# Minibinder variants against a RidA family protein

The target is a RidA family protein from Actinomycetes.

Target sequence: MALSLDNLEAVLGEAGMSLAHLVRLNVCTTDVDLLLPHYGVPAARLAAAGVAPATTMLGVTRLAIPGRLVELEGTAAA

Starting binder sequence: SLKLSKGASYVLDIKILSSRPDDDDKDPTIVVRLLHNGKSKKDKKVVKKIKKNIVKALKKRGVNITMQ

Predicted complex (target, then binder):
């Protein structure tokens, strides 16, 4: 999760944004029980940034790209 | 930094797909879409530059990206 958030912040930064511009953060996973112990990482970074985007976590049968277990979907607006 | 004209706005939609929820994935799939309502030549140049900068930044991190 930490590298995914680093990549998210890198994209935001190049557009002149930060986590403060994040309005939505969704997580789709093939295994909720495996993912939940690791969700503290994104939760802590959002809290440290003082942001509370709209958030949904869902368990799904599979993701569209084979071999992927987690899809993080962020939406930011300026 | 790069900005669109006053009154224009933009949205980033970022998808990051990984294979390891417990450890960070060093080879994720990243898809980025930039939506905007800027109409001037300056706005279009700013958007093009932002997209190029995003691709460059993620390549520097060793990560493949699809820009839409």
């Amino acid at each position: 999760m930490a590298l995914s958030l680093d990549n998210l912040e890198a994209v935001l930064g190049e557009a002149g944004m930060s986590l403060a511009h994040l309005v939505r953060l969704n997580v789709c996973t093939t295994d909720v029980d495996l993912l939940l112990p690791h969700y503290g990482v994104p939760a802590a970074r959002l809290a440290a940034a003082g942001v509370a985007p709209a958030t949904t976590m869902l368990g799904v049968t599979r993701l569209a790209i084979p071999g992927r277990l987690v899809e993080l979907e962020g939406t930011a607006a300026a | 930094s790069l900005k669109l004209s006053k009154g224009a706005s933009y949205v980033l939609d970022i998808k990051i797909l990984s294979s390891r929820p417990d450890d960070d994935d060093k080879d994720p799939t990243i898809v980025v879409r930039l939506l905007h309502n800027g109409k001037s030549k300056k706005d279009k140049k700013v958007v093009k530059k932002i997209k190029k900068n995003i691709v460059k930044a993620l390549k520097k991190r060793g990560v493949n990206i699809t820009m839409q």

Nothing here was tested in a laboratory: all structures and effects on binding are computed predictions.

## D24L/D27W/N53K/V63N

The reference, meaning the best design so far, is initially the starting binder. How does it respond to three loop swaps and one in the helix?

Predicted binding is weaker. Asp24 lay against target Leu3, and the backbone of Asp27 hydrogen-bonded to target Arg68. Neither hydrophobic replacement settles on the target, and a new hydrogen bond from Asn63 to target Asn7 apparently cannot compensate.

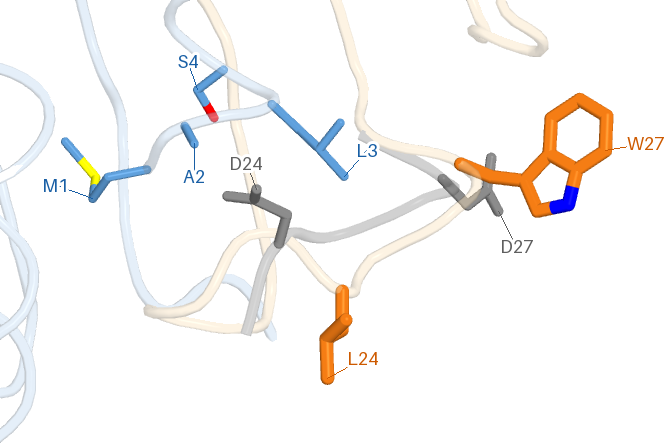
D24L and D27W near target Met1 through Ser4, with old side chains gray, new ones orange and target residues blue. Only one of the repeated predictions is pictured each time, with dashes for its possible hydrogen bonds; only those that persist from model to model count as bonds in the text.

## Y10L/S18A/P28Q

What follows from two smaller side chains in the first strand and a glutamine in the second?

The calculation favors this variant, which becomes the reference. Leu10 gives up tyrosine's hydrogen bond to target Ala15 but still touches target Met17, while Ala18 preserves the backbone pairing with target Leu69 and Val70. Pro28 hardly reached the target, whereas the amide of Gln28 hydrogen-bonds to its Ser4 and Asn7. That is a plausible benefit, though no swap is tested alone.

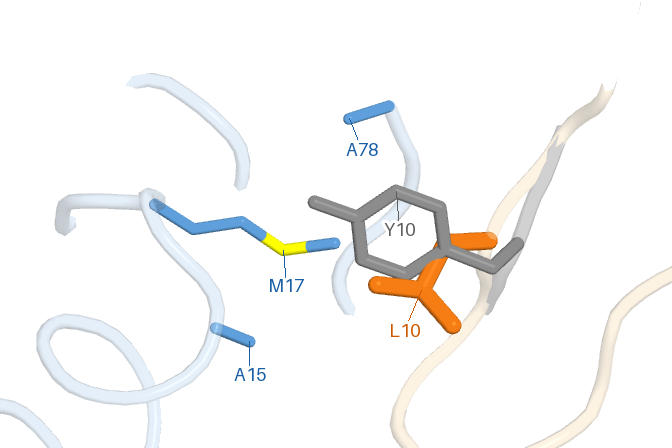
Y10L beside target Ala15, Met17 and Ala78.

## L10N/S19L/V63I

What if strand position 10 turns polar and two loop residues grow more hydrophobic?

The combination is computed to be unfavorable. Asn10 keeps the backbone bond to target Ala78 but loses leucine's contact with target Met17. Leu19 lacks the hydroxyl of Ser19 and loses its hydrogen bonds to target Gly67 and Arg68. Either loss could outweigh Ile63's new contact with target Asn7.

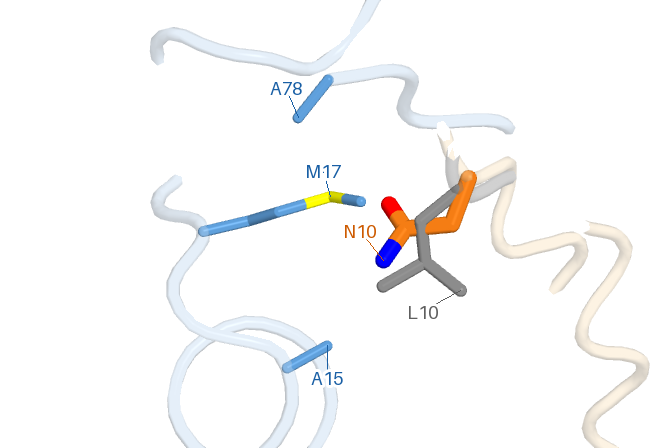
L10N with target Ala15, Met17 and Ala78.

## L10V/Q28D/V32N/I50M

How do swaps spread over both strands and the helix fare?

Predicted binding is much weaker. Val10 and Met50 keep their predecessors' contacts, so suspicion falls on the second strand. Asp28 loses glutamine's hydrogen bonds to target Ser4 and Asn7, and polar Asn32 only grazes target Val11, a hydrophobic partner for the original valine.

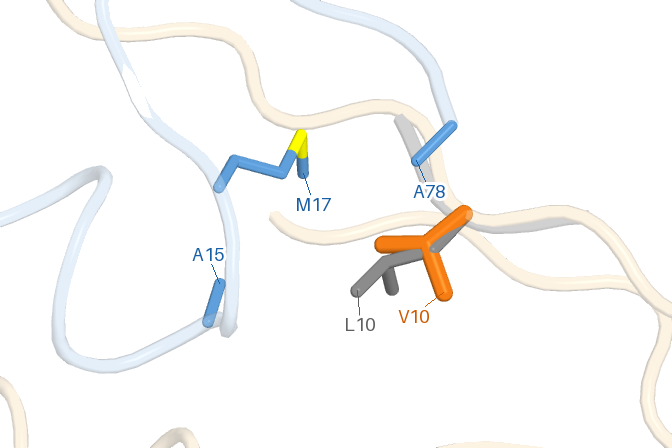
L10V next to target Ala15, Met17 and Ala78.

## A18K/P21I/A57F

What do larger residues do in the first strand, the following loop and the helix?

They are predicted to be harmless, with no clear gain, so the reference stays. Lys18 reaches target Met1. Ile21 keeps proline's contacts with target Leu34, His38 and Leu69 and adds Leu35. Meanwhile, Phe57 touches target Ala10 instead of Glu14, and binder Ile16 leaves target Leu8, so gains and losses may cancel.

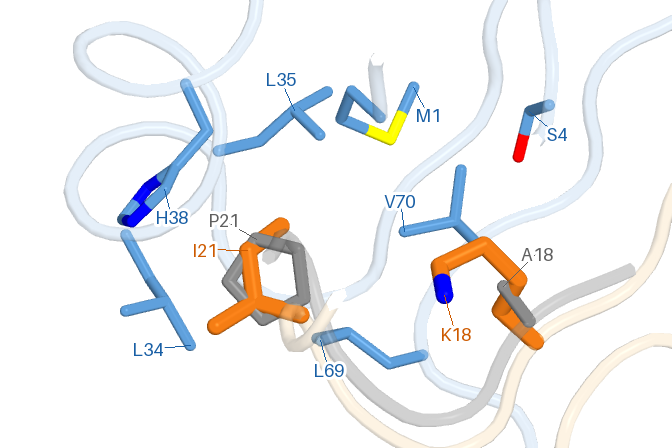
P21I and A18K among target Met1, Leu34, Leu35, His38 and Leu69.

## V11A/L12Q/L17I/D22E

How does the binder take three first-strand swaps and a longer acid in the loop?

Predicted binding is essentially unchanged, and the reference stands. Although polar, Gln12 still lies against target Leu12 and Ala15 and also touches Met17, perhaps through its methylene groups. Ala11 gains contact with target Ala77, Ile17 keeps leucine's partners, and position 22 remains peripheral.

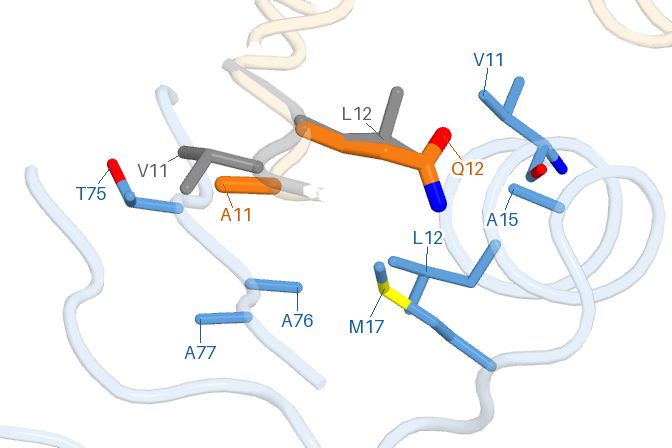
L12Q and V11A with target Leu12, Ala15, Met17 and Ala77.

## D13E/L17Q/P21L/L58M

What comes of two first-strand swaps, a loop leucine and a helix methionine?

This variant is predicted to be helpful and becomes the reference. Leu21 keeps proline's contacts with target Leu34, His38 and Leu69 and adds Leu3 and Leu35, a largely hydrophobic patch that suits it. Met58 extends leucine's reach from target Val11 to Ala10. These gains may offset Gln17 losing target Ile65 and Glu13 approaching the like-charged target Glu73, but their separate effects are unknown.

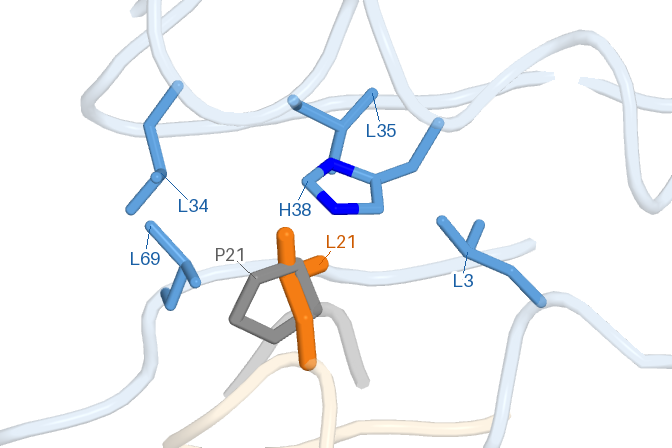
P21L amid target Leu3, Leu34, Leu35, His38 and Leu69.

## L21A/Q28M/I50M/N53Q

What happens with alanine at loop position 21, alongside second-strand and helix swaps?

The calculation disfavors the variant. Of leucine's partners, little Ala21 retains only target His38, which probably leaves the hydrophobic patch poorly covered. Met28 touches target Leu3 and Ser4 but loses glutamine's hydrogen bond to Asn7. Both helix replacements keep the old contacts.

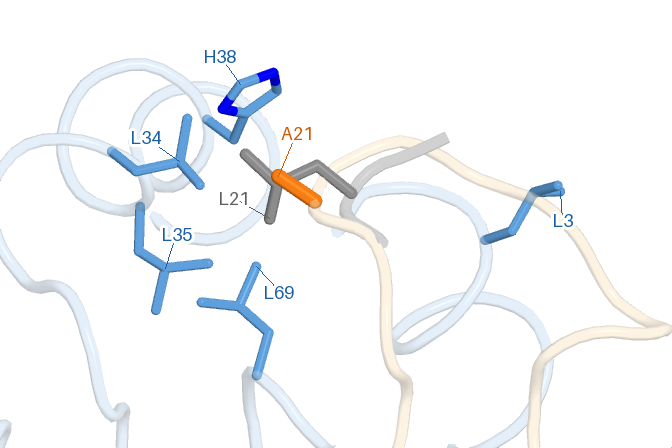
L21A facing target Leu3, Leu34, Leu35, His38 and Leu69.

## L12M/Q17L/D25S

How do two first-strand swaps fare with a serine in the loop?

Together they are predicted to be harmful. Met12 keeps leucine's partners and adds target Val11, and Leu17 touches target Arg68 and Glu71 as glutamine did. The shorter Ser25 loses aspartate's hydrogen bond to target Asn7. That may matter, but the contacts offer no firm explanation.

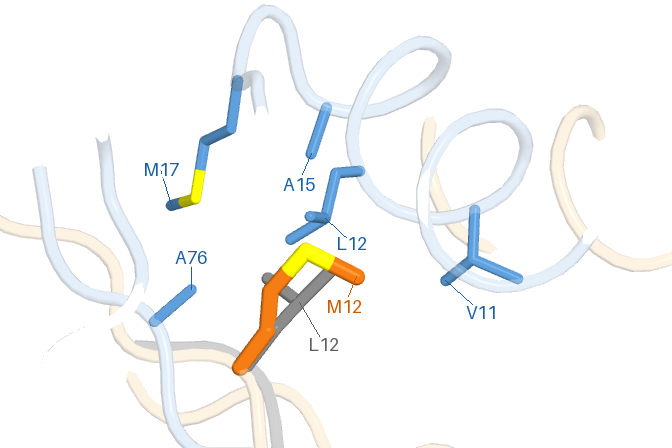
L12M with target Val11, Leu12, Ala15, Met17 and Ala76.

## I16L/N53Y/I54M/M58L

What is the effect of a leucine at strand position 16 plus three helix swaps?

It is computed to be unfavorable. Leu16 touches target Ser4 instead of the hydrophobic Leu8. Tyr53, Met54 and Leu58 keep the helix's contacts with target Ala10, Val11 and Glu14, while binder Asp25 loses its bond to target Asn7. No single cause stands out.

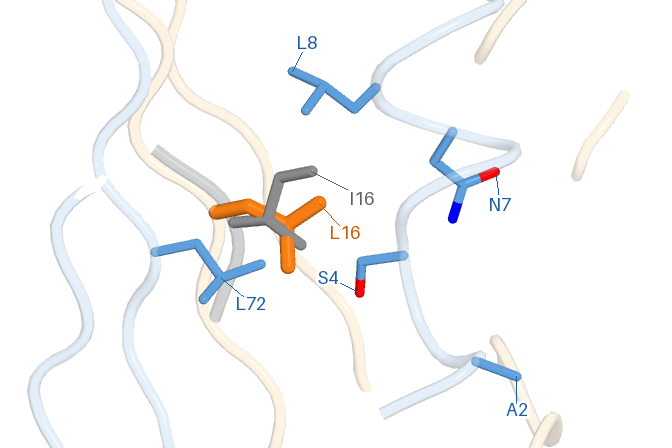
I16L near target Ser4, Asn7, Leu8 and Leu72.

## I14R/Q28Y/R61T

What if the first strand gains an arginine, the helix loses one, and position 28 turns aromatic?

Predicted binding weakens. Ile14 nestled against target Leu8, Val11 and Leu12, a poor setting for a charge, and Arg14 keeps only Leu8 of these. It does hydrogen-bond to target Asn7, but Tyr28 and Thr61 both forfeit their predecessors' bonds to that residue.

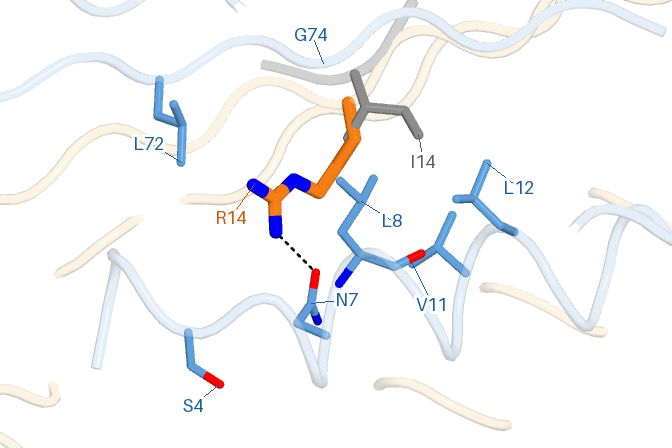
I14R beside target Asn7, Leu8, Val11 and Leu12.

## L12D/I50A/R61Y/V63I

How does an acid at strand position 12 fare with swaps in and beyond the helix?

The variant is strongly disfavored by the calculation, which cannot place it reliably on the target. Only the old contacts offer clues. Asp12 would bring a charge to target Leu12, Ala15 and Met17, Ala50 might fall short of target Ala15, and Tyr61 removes an arginine that bonded to target Asn7.

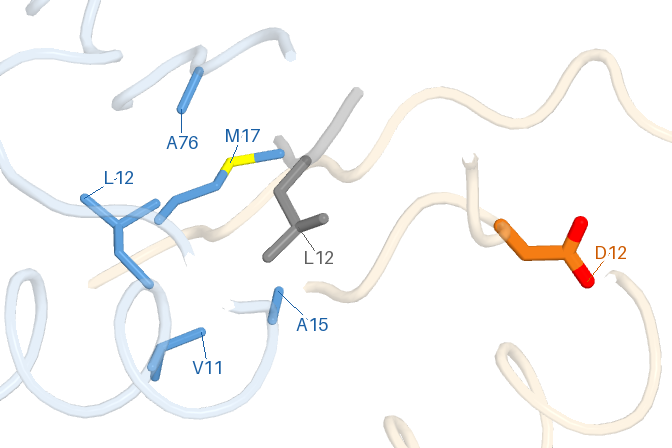
L12D, with the variant laid onto the reference's pose, near target Leu12, Ala15 and Met17.

## V11I/A18L/I54L/R61G

What do three aliphatic swaps and a glycine in the helix produce?

Predicted binding is far weaker. Leu18 adds side-chain contacts with target Ser4 and Val70, and Leu54 keeps isoleucine's partners, but Ile11 slips away from target Ala77. Gly61 loses arginine's hydrogen bond to target Asn7 and its contact with Ala10. Glycine also tends to destabilize helices, making it a likely contributor.

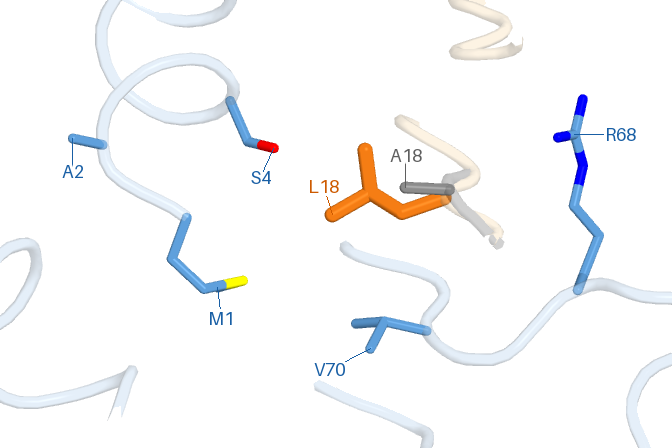
A18L with target Met1, Ala2, Ser4, Arg68 and Val70.

## E13D/I16L/Q28V

How much do these three strand swaps matter?

They are predicted to be harmless overall, leaving the reference in place. Leu16 again loses target Leu8, and Val28 loses the hydrogen bond to target Asn7, so neither contact appears indispensable. In possible compensation, the shorter Asp13 no longer crowds target Glu73, and binder Asp27 forms a salt bridge with target Arg68.

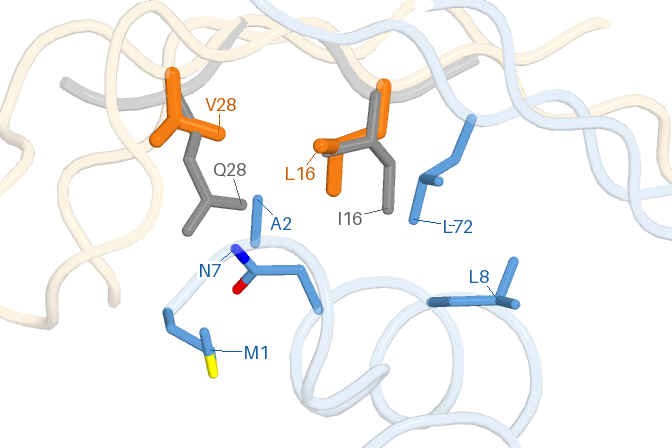
I16L and Q28V near target Ala2, Asn7, Leu8 and Leu72.

## I14Q/Q17N/A18N

What happens when three first-strand positions receive new amide side chains?

The calculation finds little difference, and the reference is kept. Gln14 loses target Leu12 but still touches Leu8 and Val11, and it hydrogen-bonds to the Leu8 backbone. Asn17 bonds to target Glu71, and Asn18 reaches target Ala2. A neutral amide thus seems acceptable at position 14, at least in this company.

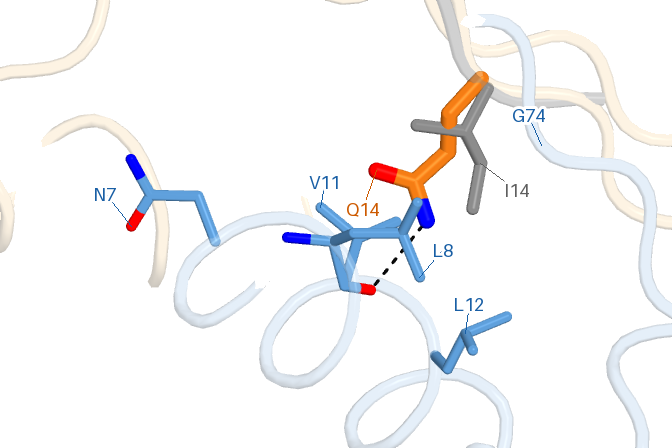
I14Q among target Asn7, Leu8, Val11, Leu12 and Gly74.

## L12R/Q17R/S19Y/L21W

How do two arginines in the first strand and two aromatic loop residues fare?

They are computed to be highly unfavorable. Arg12 loses leucine's hydrophobic contacts and its backbone bond to target Ala76, and binder Ala18 unpairs from target Leu69, suggesting a disturbed strand. Arg17 shifts to target Glu73. Tyr19 trades serine's hydrogen bonds for one to target Glu71, while Trp21 keeps leucine's partners except target Leu3.

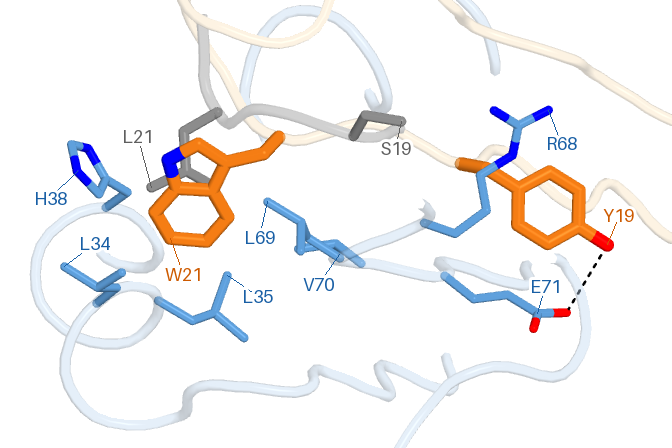
L21W and S19Y with target Leu34, Leu35, His38, Arg68, Leu69 and Glu71.

## L10M/L21P/Q28V

What if proline returns to loop position 21, with one swap in each strand?

The change is predicted to be harmful. Pro21 gives up target Leu3 and Leu35, and Val28 again loses target Asn7, while Met10 adds target Ala15. Since Val28 was tolerated earlier, proline is the likelier cause, although it is not isolated.

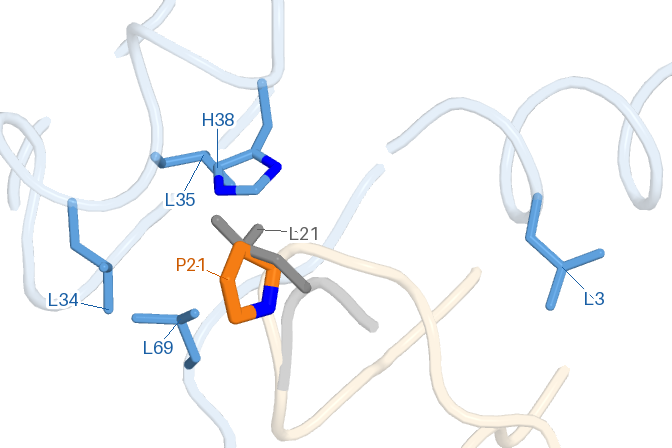
L21P beside target Leu3, Leu34, Leu35, His38 and Leu69.

## The final design and what the target wants

The best design carries Y10L/D13E/L17Q/S18A/P21L/P28Q/L58M. Its predicted binding is much stronger than the starting binder's, and its interface is modelled with confidence.

Final binder sequence: SLKLSKGASLVLEIKIQASRLDDDDKDQTIVVRLLHNGKSKKDKKVVKKIKKNIVKAMKKRGVNITMQ

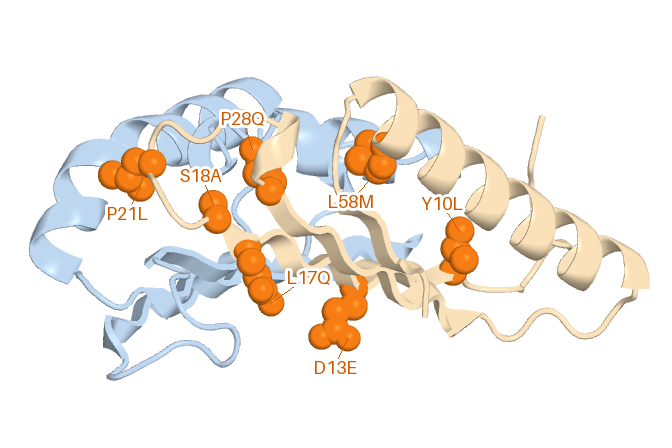
The final complex, with the target pale blue, the binder pale orange and side chains that differ from the start as orange spheres.

The predictions favor a binder whose first strand, through positions 10, 12, 14, 16 and 18, pairs backbone to backbone with the target between Leu69 and Ala78. Leu10, Leu12, Ile14 and Ile16 on that strand cover target Leu8, Val11, Leu12, Ala15 and Met17. Glutamine is tolerated at 12 or 14, but every variant with a charge at either position is disfavored.

In the binder's loop, the calculation prefers Ser19, bonded to target Gly67 and Arg68, and a sizable aliphatic residue at 21 against target Leu34, Leu35, His38 and Leu69. Hydrophobic Val32, Ile54 and Met58 cover target Val11. Target Asn7 takes polar partners: binder Asp25, the apparently replaceable Gln28, and Arg61, whose every replacement occurs in a disfavored variant.

Because swaps come in groups, these assignments remain inferences. On balance, the predictions argue against charges on the strand's hydrophobic face, a bulky residue at 19, a small one at 21, a polar one at 32, and the loss of Arg61.